# Tuning an antibody Fv against a ThiS family protein

The target is a ThiS family protein from Alphaproteobacteria: MVEVHLWSGLRSLAGGCEVVSVEARDTGEMLRALVRAHPELQAPIDAGVSVAIDGRVIASGLTEPIPEGAEVYLMQRLRGG

The starting Fv, numbered sequentially along each chain: VH: QVQLKESGPGLVAPSQSLSITCTVSGFSLTTRLINWVRQPPGKGLEWLGMIRGSGSASYNSALKSRLSISKDNSKSQVFLKMNSLHTDDTARYYCARNKHLALDYWGQGTTLTVSS VL: DIQMTQSPASLSASVGETVTITCRASGNIYDILAWYQQKQGKSPQLLVYYADSLEDGVPSRFSGSGSGTQYSLKINSLQPEDFGSYYCQHGYELPWTFGGGTKLEIK

Predicted starting complex, target first:
Amino acid sequence: MVEVHLWSGLRSLAGGCEVVSVEARDTGEMLRALVRAHPELQAPIDAGVSVAIDGRVIASGLTEPIPEGAEVYLMQRLRGG
Amino acid sequence: QVQLKESGPGLVAPSQSLSITCTVSGFSLTTRLINWVRQPPGKGLEWLGMIRGSGSASYNSALKSRLSISKDNSKSQVFLKMNSLHTDDTARYYCARNKHLALDYWGQGTTLTVSS
Amino acid sequence: DIQMTQSPASLSASVGETVTITCRASGNIYDILAWYQQKQGKSPQLLVYYADSLEDGVPSRFSGSGSGTQYSLKINSLQPEDFGSYYCQHGYELPWTFGGGTKLEIK
Repeated sequence: MVEVHLWSGLRSLAGGCEVVSVEARDTGEMLRALVRAHPELQAPIDAGVSVAIDGRVIASGLTEPIPEGAEVYLMQRLRGG
Repeated sequence: QVQLKESGPGLVAPSQSLSITCTVSGFSLTTRLINWVRQPPGKGLEWLGMIRGSGSASYNSALKSRLSISKDNSKSQVFLKMNSLHTDDTARYYCARNKHLALDYWGQGTTLTVSS
Repeated sequence: DIQMTQSPASLSASVGETVTITCRASGNIYDILAWYQQKQGKSPQLLVYYADSLEDGVPSRFSGSGSGTQYSLKINSLQPEDFGSYYCQHGYELPWTFGGGTKLEIK
């Protein structure tokens, strides 16, 4: 079970939830599970999001492992400045 | 109610070791990161390190050889240990909770004075 | 390591004025920037995360902006309770680092 924290810009698309719990072992599973729970998250996820796991920003991709007990943040896609 | 509280020895001699305890309530240490930050008198803030729900820790490389962070999940306590203290280690020491790669809740801090 | 350079180091302003505090990062931090207020003798309090997201309970007269290496905190209509010190912090990579602080004094 992974608790995924959403920034304020996504909460309205997740029924107002700040935290969504899903079963996932990597970032790809997590993103798919988030959309199953809250279909309105599909659009921002398709446009691109970034992930932080346990205090570290993760490079984009769908195969980054999520350890048990990890603190996970979904955040706006990193922009090149 | 989320709360963090630091407790430590107050005064320690140079070359000795520091141990500070952060006691938390209102959330679980198994799912939330705790950070340590210090502030020398009249000066700014310095990040010391963090401990993850898993118990894995990361440290500021400038202090890494002298720091150890650990925790006891069942007691809701996080421990900061620092060896080989210098007078420059005199500071207020804080524990704080991670939120969005920032620190949303801070303890009141505990002052460490390193003096002979 | 990414260093945060904060300016000004001190600032005096009157109640009702608008002030701006700035932080420059030595490398791109991709909007992963927080602002804190610290009143004398107290712990820091989070104001802003992700450069422009206001923490719950923080007055709307505070706002953050910026991107890349340049970030700002703006305080509109300054109130007496706003005096104290302000710090920026990046969380893009470890170690996290803070700016040197800005001491805001109310005239």

All structures and outcomes here are computed predictions, untested by experiment.

## Around the target's Arg11 and Glu71

Step 1 combines heavy-chain Lys99Tyr with light-chain Glu55Ala. Lys99 sits near the target's like-charged Arg11, while Glu55 has no lasting contact. Set against the baseline, initially the starting design, the variant is predicted to bind about equally well. Tyr99 grazes the target's Arg11 and Tyr73, and hydrogen bonds appear elsewhere, but neither these nor removing the like charge pays off. The baseline stays.

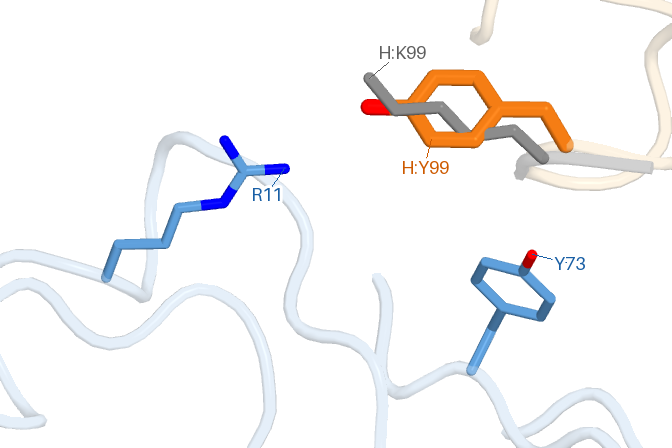
Heavy-chain Lys99Tyr beside the target's Arg11 and Tyr73, with the old side chain gray, the new one orange and target residues blue. Each close-up shows one of several predicted models, with close polar atoms joined by dashes; some don't hold up in repeat predictions, and the text doesn't count them.

Step 2 tries heavy-chain Arg32Tyr and light-chain Leu94Tyr. Arg32 forms a salt bridge with the target's Glu71, and Leu94 brushes its Gly55 and Arg56. The mutations severely compromise predicted affinity, leaving no reliable complex. Tyrosine cannot supply the salt bridge, a plausible cause, though the bulkier residue at 94 may contribute.

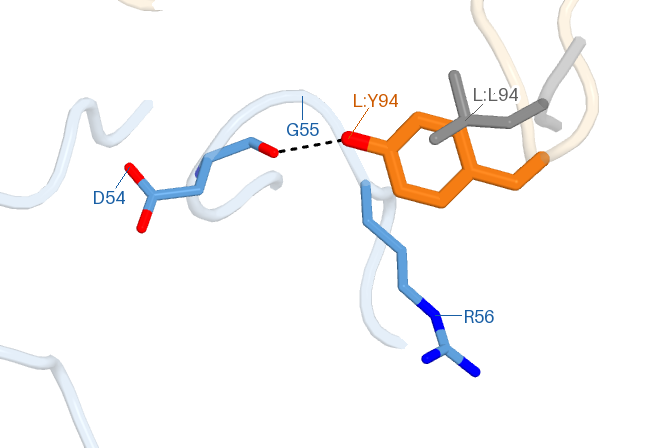
Light-chain Leu94Tyr near the target's Asp54, Gly55 and Arg56.

Step 3 makes heavy-chain Asn98Asp plus light-chain Ser53Thr and Leu94Met. Asn98 hydrogen-bonds to the target's Glu71, Ser53 skims its Trp7 and Ser8, and Leu94 lies by its Gly55 and Arg56. The predicted verdict is a badly impaired binder, with no dependable placement. I suspect Asp98, which would put one carboxylate against another.

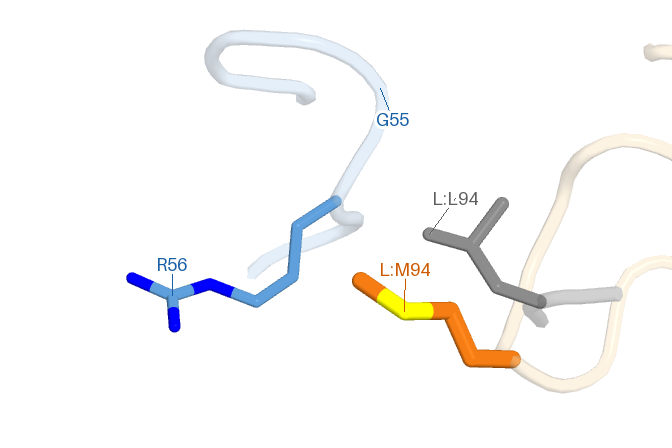
Light-chain Leu94Met with the target's Gly55 and Arg56.

Step 4 brings heavy-chain Thr31Ser and Arg32Glu with light-chain Asn28Lys. Besides Arg32's salt bridge, the old contacts are faint: Thr31 with the target's Glu3, Gly69 and Glu71, and Asn28 with its C-terminal tail. The outcome for predicted engagement is a large loss. No convincing pose emerges, probably because the charge reversal turns attraction to Glu71 into repulsion.

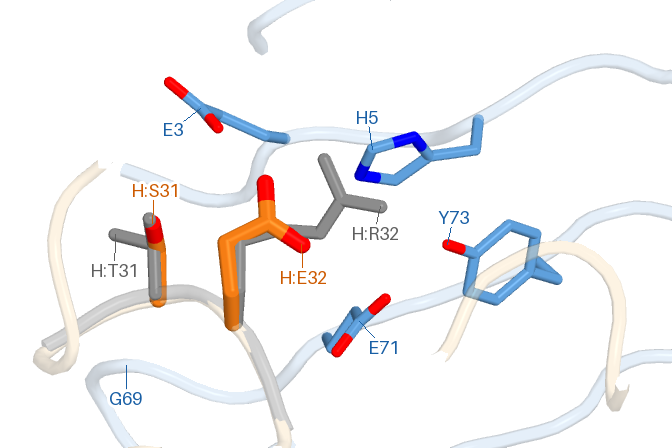
Heavy-chain Arg32Glu and Thr31Ser, overlaid on the baseline pose, near the target's Glu3, Gly69 and Glu71.

Step 5 pairs light-chain Asn28Leu and Tyr49Arg. Asn28 grazes the target's tail, and Tyr49, a framework residue, grazes its Trp7, Ser8 and Arg11. This variant is modelled as a far weaker binder, without a settled pose. Arginine near Arg11 could be repulsive, but such light contacts leave the cause uncertain.

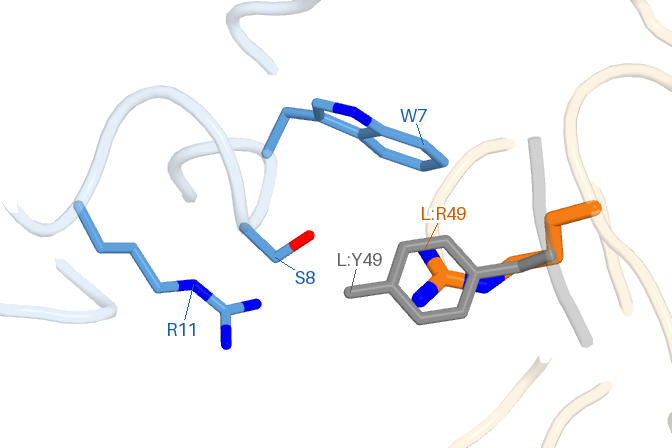
Light-chain Tyr49Arg facing the target's Trp7, Ser8 and Arg11.

## The target's Trp7, Tyr73 and Met75 surface

Step 6 introduces heavy-chain His100Phe and light-chain Tyr50Glu. His100, in CDR-H3, rests on the target's Trp7 and Tyr73, and Tyr50, in CDR-L2, on its Trp7 and Met75. The pair boosts predicted affinity and becomes the baseline. Phe100 keeps both contacts and adds the target's His5, Leu6 and Met75. Glu50 retains only Met75, which heavy-chain Leu101 now reaches too. A nonpolar ring likely suits this greasy patch better than histidine, although the two mutations share the credit.

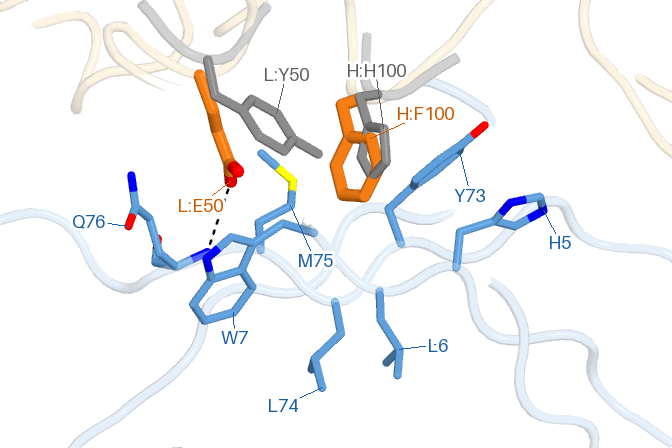
Heavy-chain His100Phe and light-chain Tyr50Glu around the target's Trp7, Tyr73 and Met75.

Step 7 tests heavy-chain Phe100Leu with light-chain Ile32Gly and Tyr92Phe. Phe100 covers that patch, Ile32 leans on the target's Val57 and Met75, and Tyr92 on its Val57. The computed verdict is a severely impaired binder that finds no trustworthy pose. All three side chains shrink, so lost packing is the likely explanation.

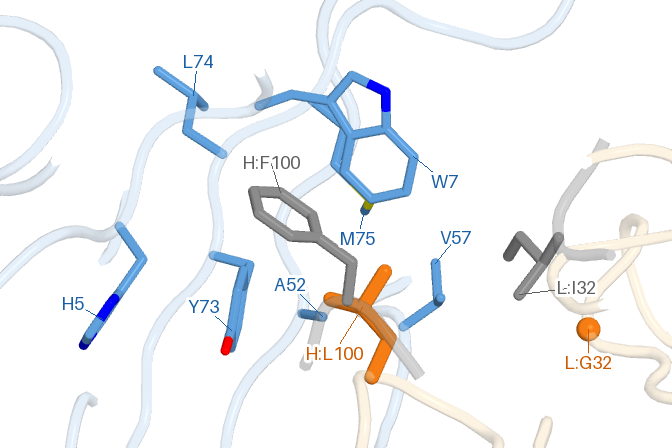
Heavy-chain Phe100Leu and light-chain Ile32Gly near the target's Trp7, Val57, Tyr73 and Met75.

Step 8 replaces two residues touching the target's Met75, through heavy-chain Phe100Ile and light-chain Glu50Ser. The outcome is a steep loss in predicted engagement, again without a reliable complex. Branched isoleucine may be a poor substitute for a flat ring, and serine may be too short to reach Met75.

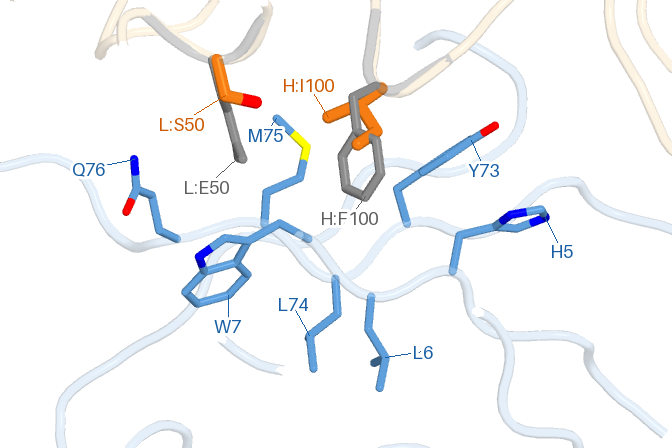
Heavy-chain Phe100Ile and light-chain Glu50Ser, overlaid on the baseline pose, by the target's Trp7, Tyr73 and Met75.

## The loops flanking CDR-H3

Step 9 lengthens two light-chain acids with Asp31Glu and Asp56Glu. Asp31 lies against the target's Leu78, and Asp56 near its like-charged Glu18. The variant is predicted to bind more weakly than the baseline. Glu31 hardly reaches Leu78 and Glu56 has no stable partner, although light-chain Glu50 picks up the target's Trp7. Since the charges are unchanged, fit is the likelier problem.

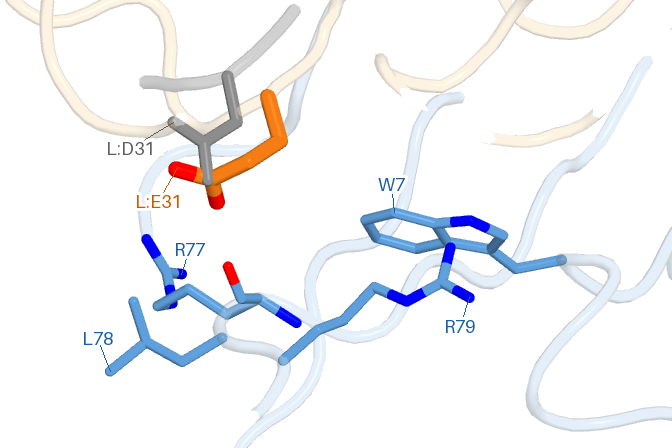
Light-chain Asp31Glu beside the target's Arg77, Leu78 and Arg79.

Step 10 combines heavy-chain Thr31Asn and light-chain Tyr30Ser. Thr31 skims the target's Gly69 and Glu71, while Tyr30 contacts its Leu78. The mutations leave predicted affinity about the same and are not kept. Asn31 hydrogen-bonds to the target's Glu3, Ser30 still meets Leu78, and light-chain Asp31 gains a salt bridge to the target's Arg79. Such peripheral bonds may be worth little in competition with water.

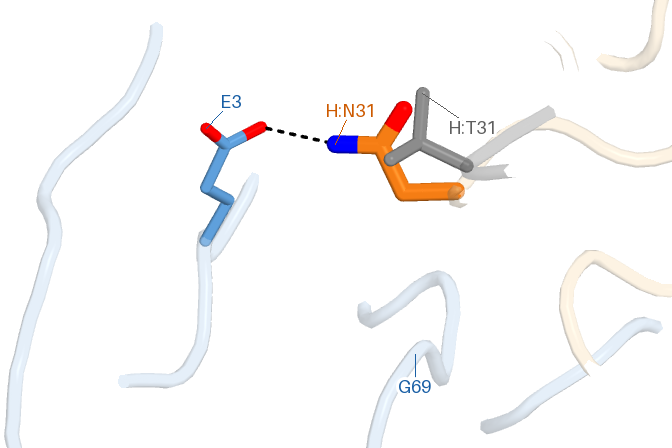
Heavy-chain Thr31Asn with the target's Glu3 and Gly69.

Step 11 makes heavy-chain Ser58Asp and light-chain Leu94Met, where neither old residue holds a consistent contact in the current baseline. The predicted verdict is an improved binder, and both are carried forward. Asp58 forms a salt bridge with the target's Arg56, and Met94 packs against the same residue, plausibly serving both its charged tip and its aliphatic stem. Met94 is evidently tolerable here, which points to the other mutations in step 3.

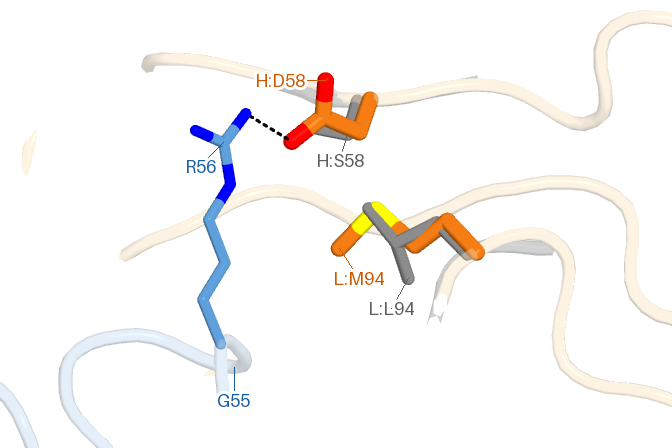
Light-chain Leu94Met and heavy-chain Ser58Asp by the target's Gly55 and Arg56.

Step 12 tries heavy-chain Arg32His with light-chain Asp56Gln and Tyr92Met. Arg32 now bonds to the target's Tyr73 as well as Glu71, Asp56 remains near its Glu18, and Tyr92 sits on its Val57. Predicted engagement falls sharply. His32 only grazes Glu71, Gln56 has no regular contact, and Met92 keeps Val57. The likeliest cause is that histidine, shorter and mostly neutral, loses both of arginine's bonds.

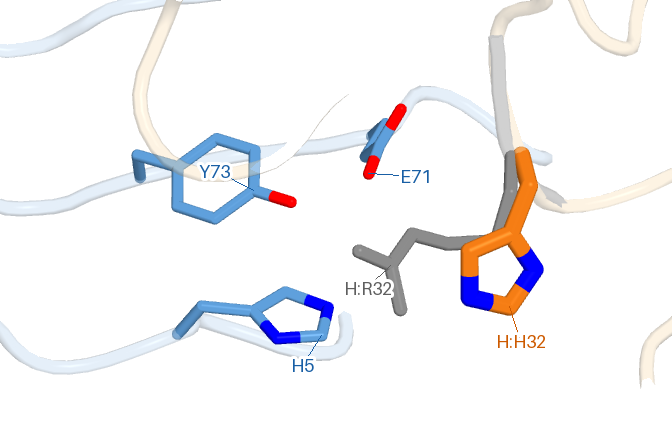
Heavy-chain Arg32His near the target's His5, Glu71 and Tyr73.

Step 13 brings heavy-chain Met50Gln and Asn98Glu with light-chain Tyr92Leu. The old residues meet the target's Gly55, Glu71 and Val57, respectively. The variant is computed to be a much weaker binder, with no credible pose. As in step 3, an acid at 98 would face Glu71, though the other mutations could also disturb packing.

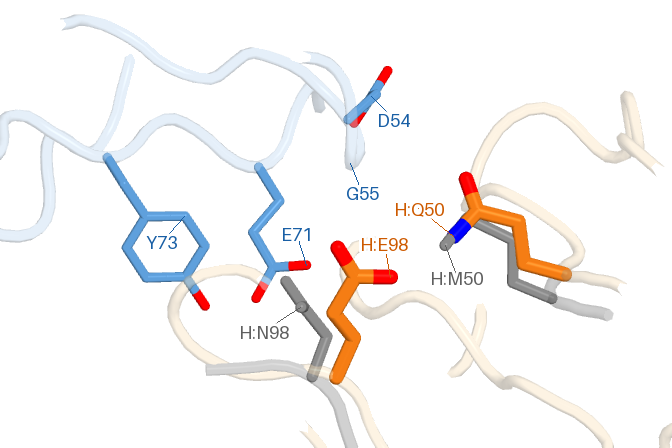
Heavy-chain Asn98Glu and Met50Gln with the target's Asp54, Gly55, Glu71 and Tyr73.

## CDR-L2 and CDR-H3 along the target's last strand

Step 14 introduces heavy-chain Ala57Thr and Lys99Ala with light-chain Asp52Asn. Ala57 has no persistent contact, Lys99 brushes the target's Tyr73, and Asp52 its Gln76. Together they raise predicted affinity, giving a new baseline. Asn52 hydrogen-bonds to Gln76, while Thr57 and Ala99 contact no more than their predecessors. Heavy-chain Asn98 gains a backbone hydrogen bond to Tyr73, light-chain Tyr49 engages the target's Trp7 and Ser8, and heavy-chain Leu33 loses its packing. The Fv may have settled differently, perhaps helped by an amide that can donate hydrogen bonds, but no mutation is isolated.

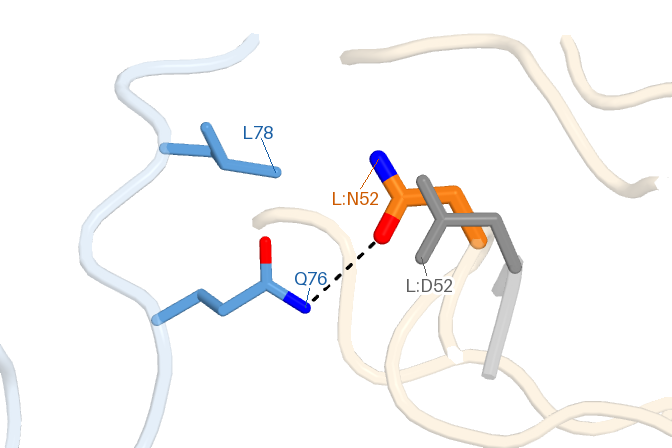
Light-chain Asp52Asn beside the target's Gln76 and Leu78.

Step 15 pairs heavy-chain Phe100His with light-chain Ser53Asp. Phe100 spans the Trp7 patch, and Ser53 hydrogen-bonds to the target's Gln76. The modelled verdict is an impaired binder. His100 reaches only the target's Trp7 and Tyr73, Asp53 bonds to its Ser8 instead, and the packing of light-chain Tyr49 on Trp7 disappears. Both thinner packing and a weaker hold on Gln76 may matter.

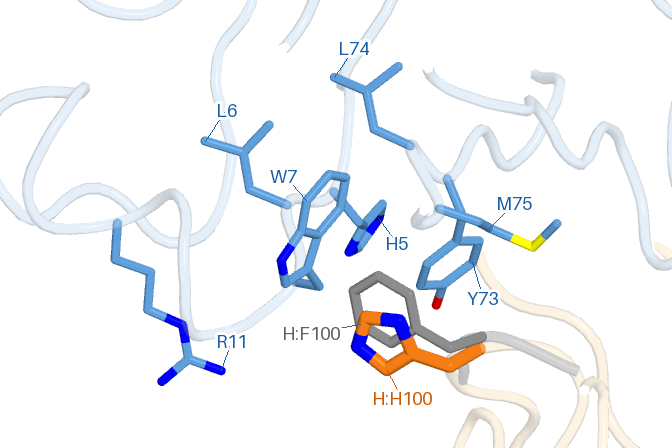
Heavy-chain Phe100His amid the target's His5, Trp7, Tyr73 and Met75.

Step 16 tests heavy-chain Phe100Leu and light-chain Asn52Ser, changing the ring on that patch and another partner of the target's Gln76. The outcome is a large predicted loss, with no well-defined complex. Leucine's second poor showing suggests that hydrophobicity alone is insufficient at 100, though serine may also fall short of Gln76.

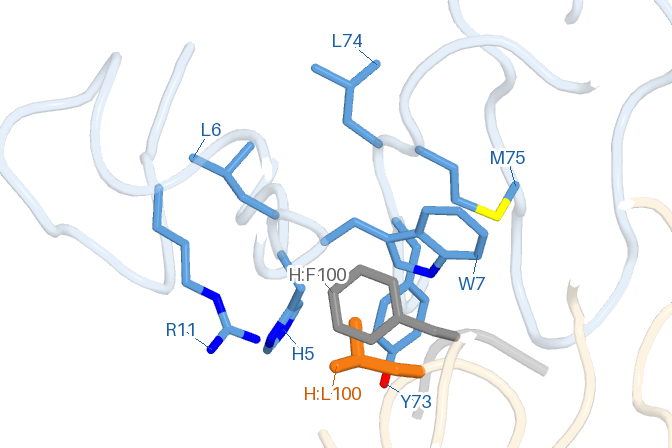
Heavy-chain Phe100Leu near the target's Trp7, Tyr73 and Met75.

Step 17 reverses step 6 with heavy-chain Phe100His and light-chain Glu50Tyr. Phe100 has its broad footprint, and Glu50 now contacts the target's Met75 and Gln76, hydrogen-bonding to the latter's backbone. The variant is predicted to bind far more weakly. Both restored residues return to their original contacts, and light-chain Asn52 and Ser53 lose their bonds to Gln76. The bulky tyrosine may keep CDR-L2 from seating closely.

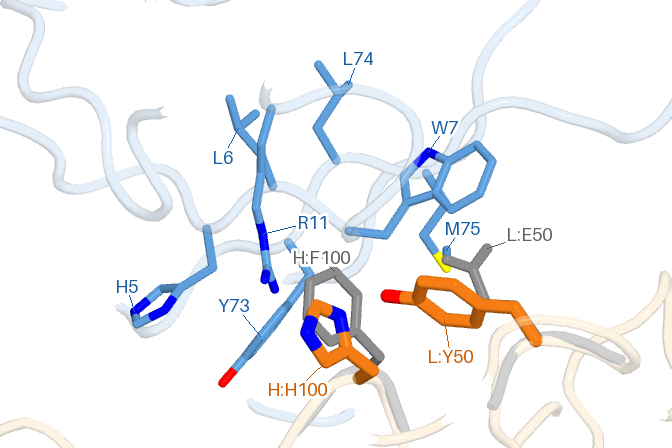
Heavy-chain Phe100His and light-chain Glu50Tyr around the target's Trp7, Tyr73 and Met75.

## The whole interface

The best design comes from step 14 and is predicted to bind far better than the start, with a confidently modelled interface. It carries heavy-chain Ala57Thr, Ser58Asp, Lys99Ala and His100Phe, plus light-chain Tyr50Glu, Asp52Asn and Leu94Met.

Its sequence is: VH: QVQLKESGPGLVAPSQSLSITCTVSGFSLTTRLINWVRQPPGKGLEWLGMIRGSGSTDYNSALKSRLSISKDNSKSQVFLKMNSLHTDDTARYYCARNAFLALDYWGQGTTLTVSS VL: DIQMTQSPASLSASVGETVTITCRASGNIYDILAWYQQKQGKSPQLLVYEANSLEDGVPSRFSGSGSGTQYSLKINSLQPEDFGSYYCQHGYEMPWTFGGGTKLEIK

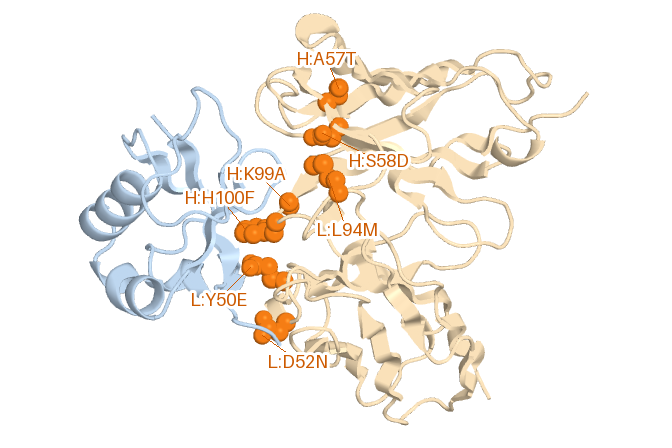
The final complex, with the target pale blue, the binder pale orange and side chains that differ from the start as orange spheres.

The predictions favor a nonpolar core, with heavy-chain Phe100 across the target's Trp7, Tyr73 and Met75, and heavy-chain Leu101 and light-chain Ile32 against its Val57. They favor heavy-chain Arg32 and neutral Asn98 opposite the target's Glu71, and polar light-chain Glu50, Asn52 and Ser53 around its Gln76. Light-chain Tyr49 covers Trp7, and light-chain Asp56 ends up in a salt bridge with the target's Arg11. Heavy-chain Asp58 and light-chain Met94 help as a pair, although their contacts with the target's Arg56 are not prominent in the final model.

The predictions argue against acids facing Glu71, replacing heavy-chain Arg32, histidine or aliphatic residues at heavy-chain 100, and giving up the bonds to Gln76. Every step changes several residues, so each of these preferences remains an inference.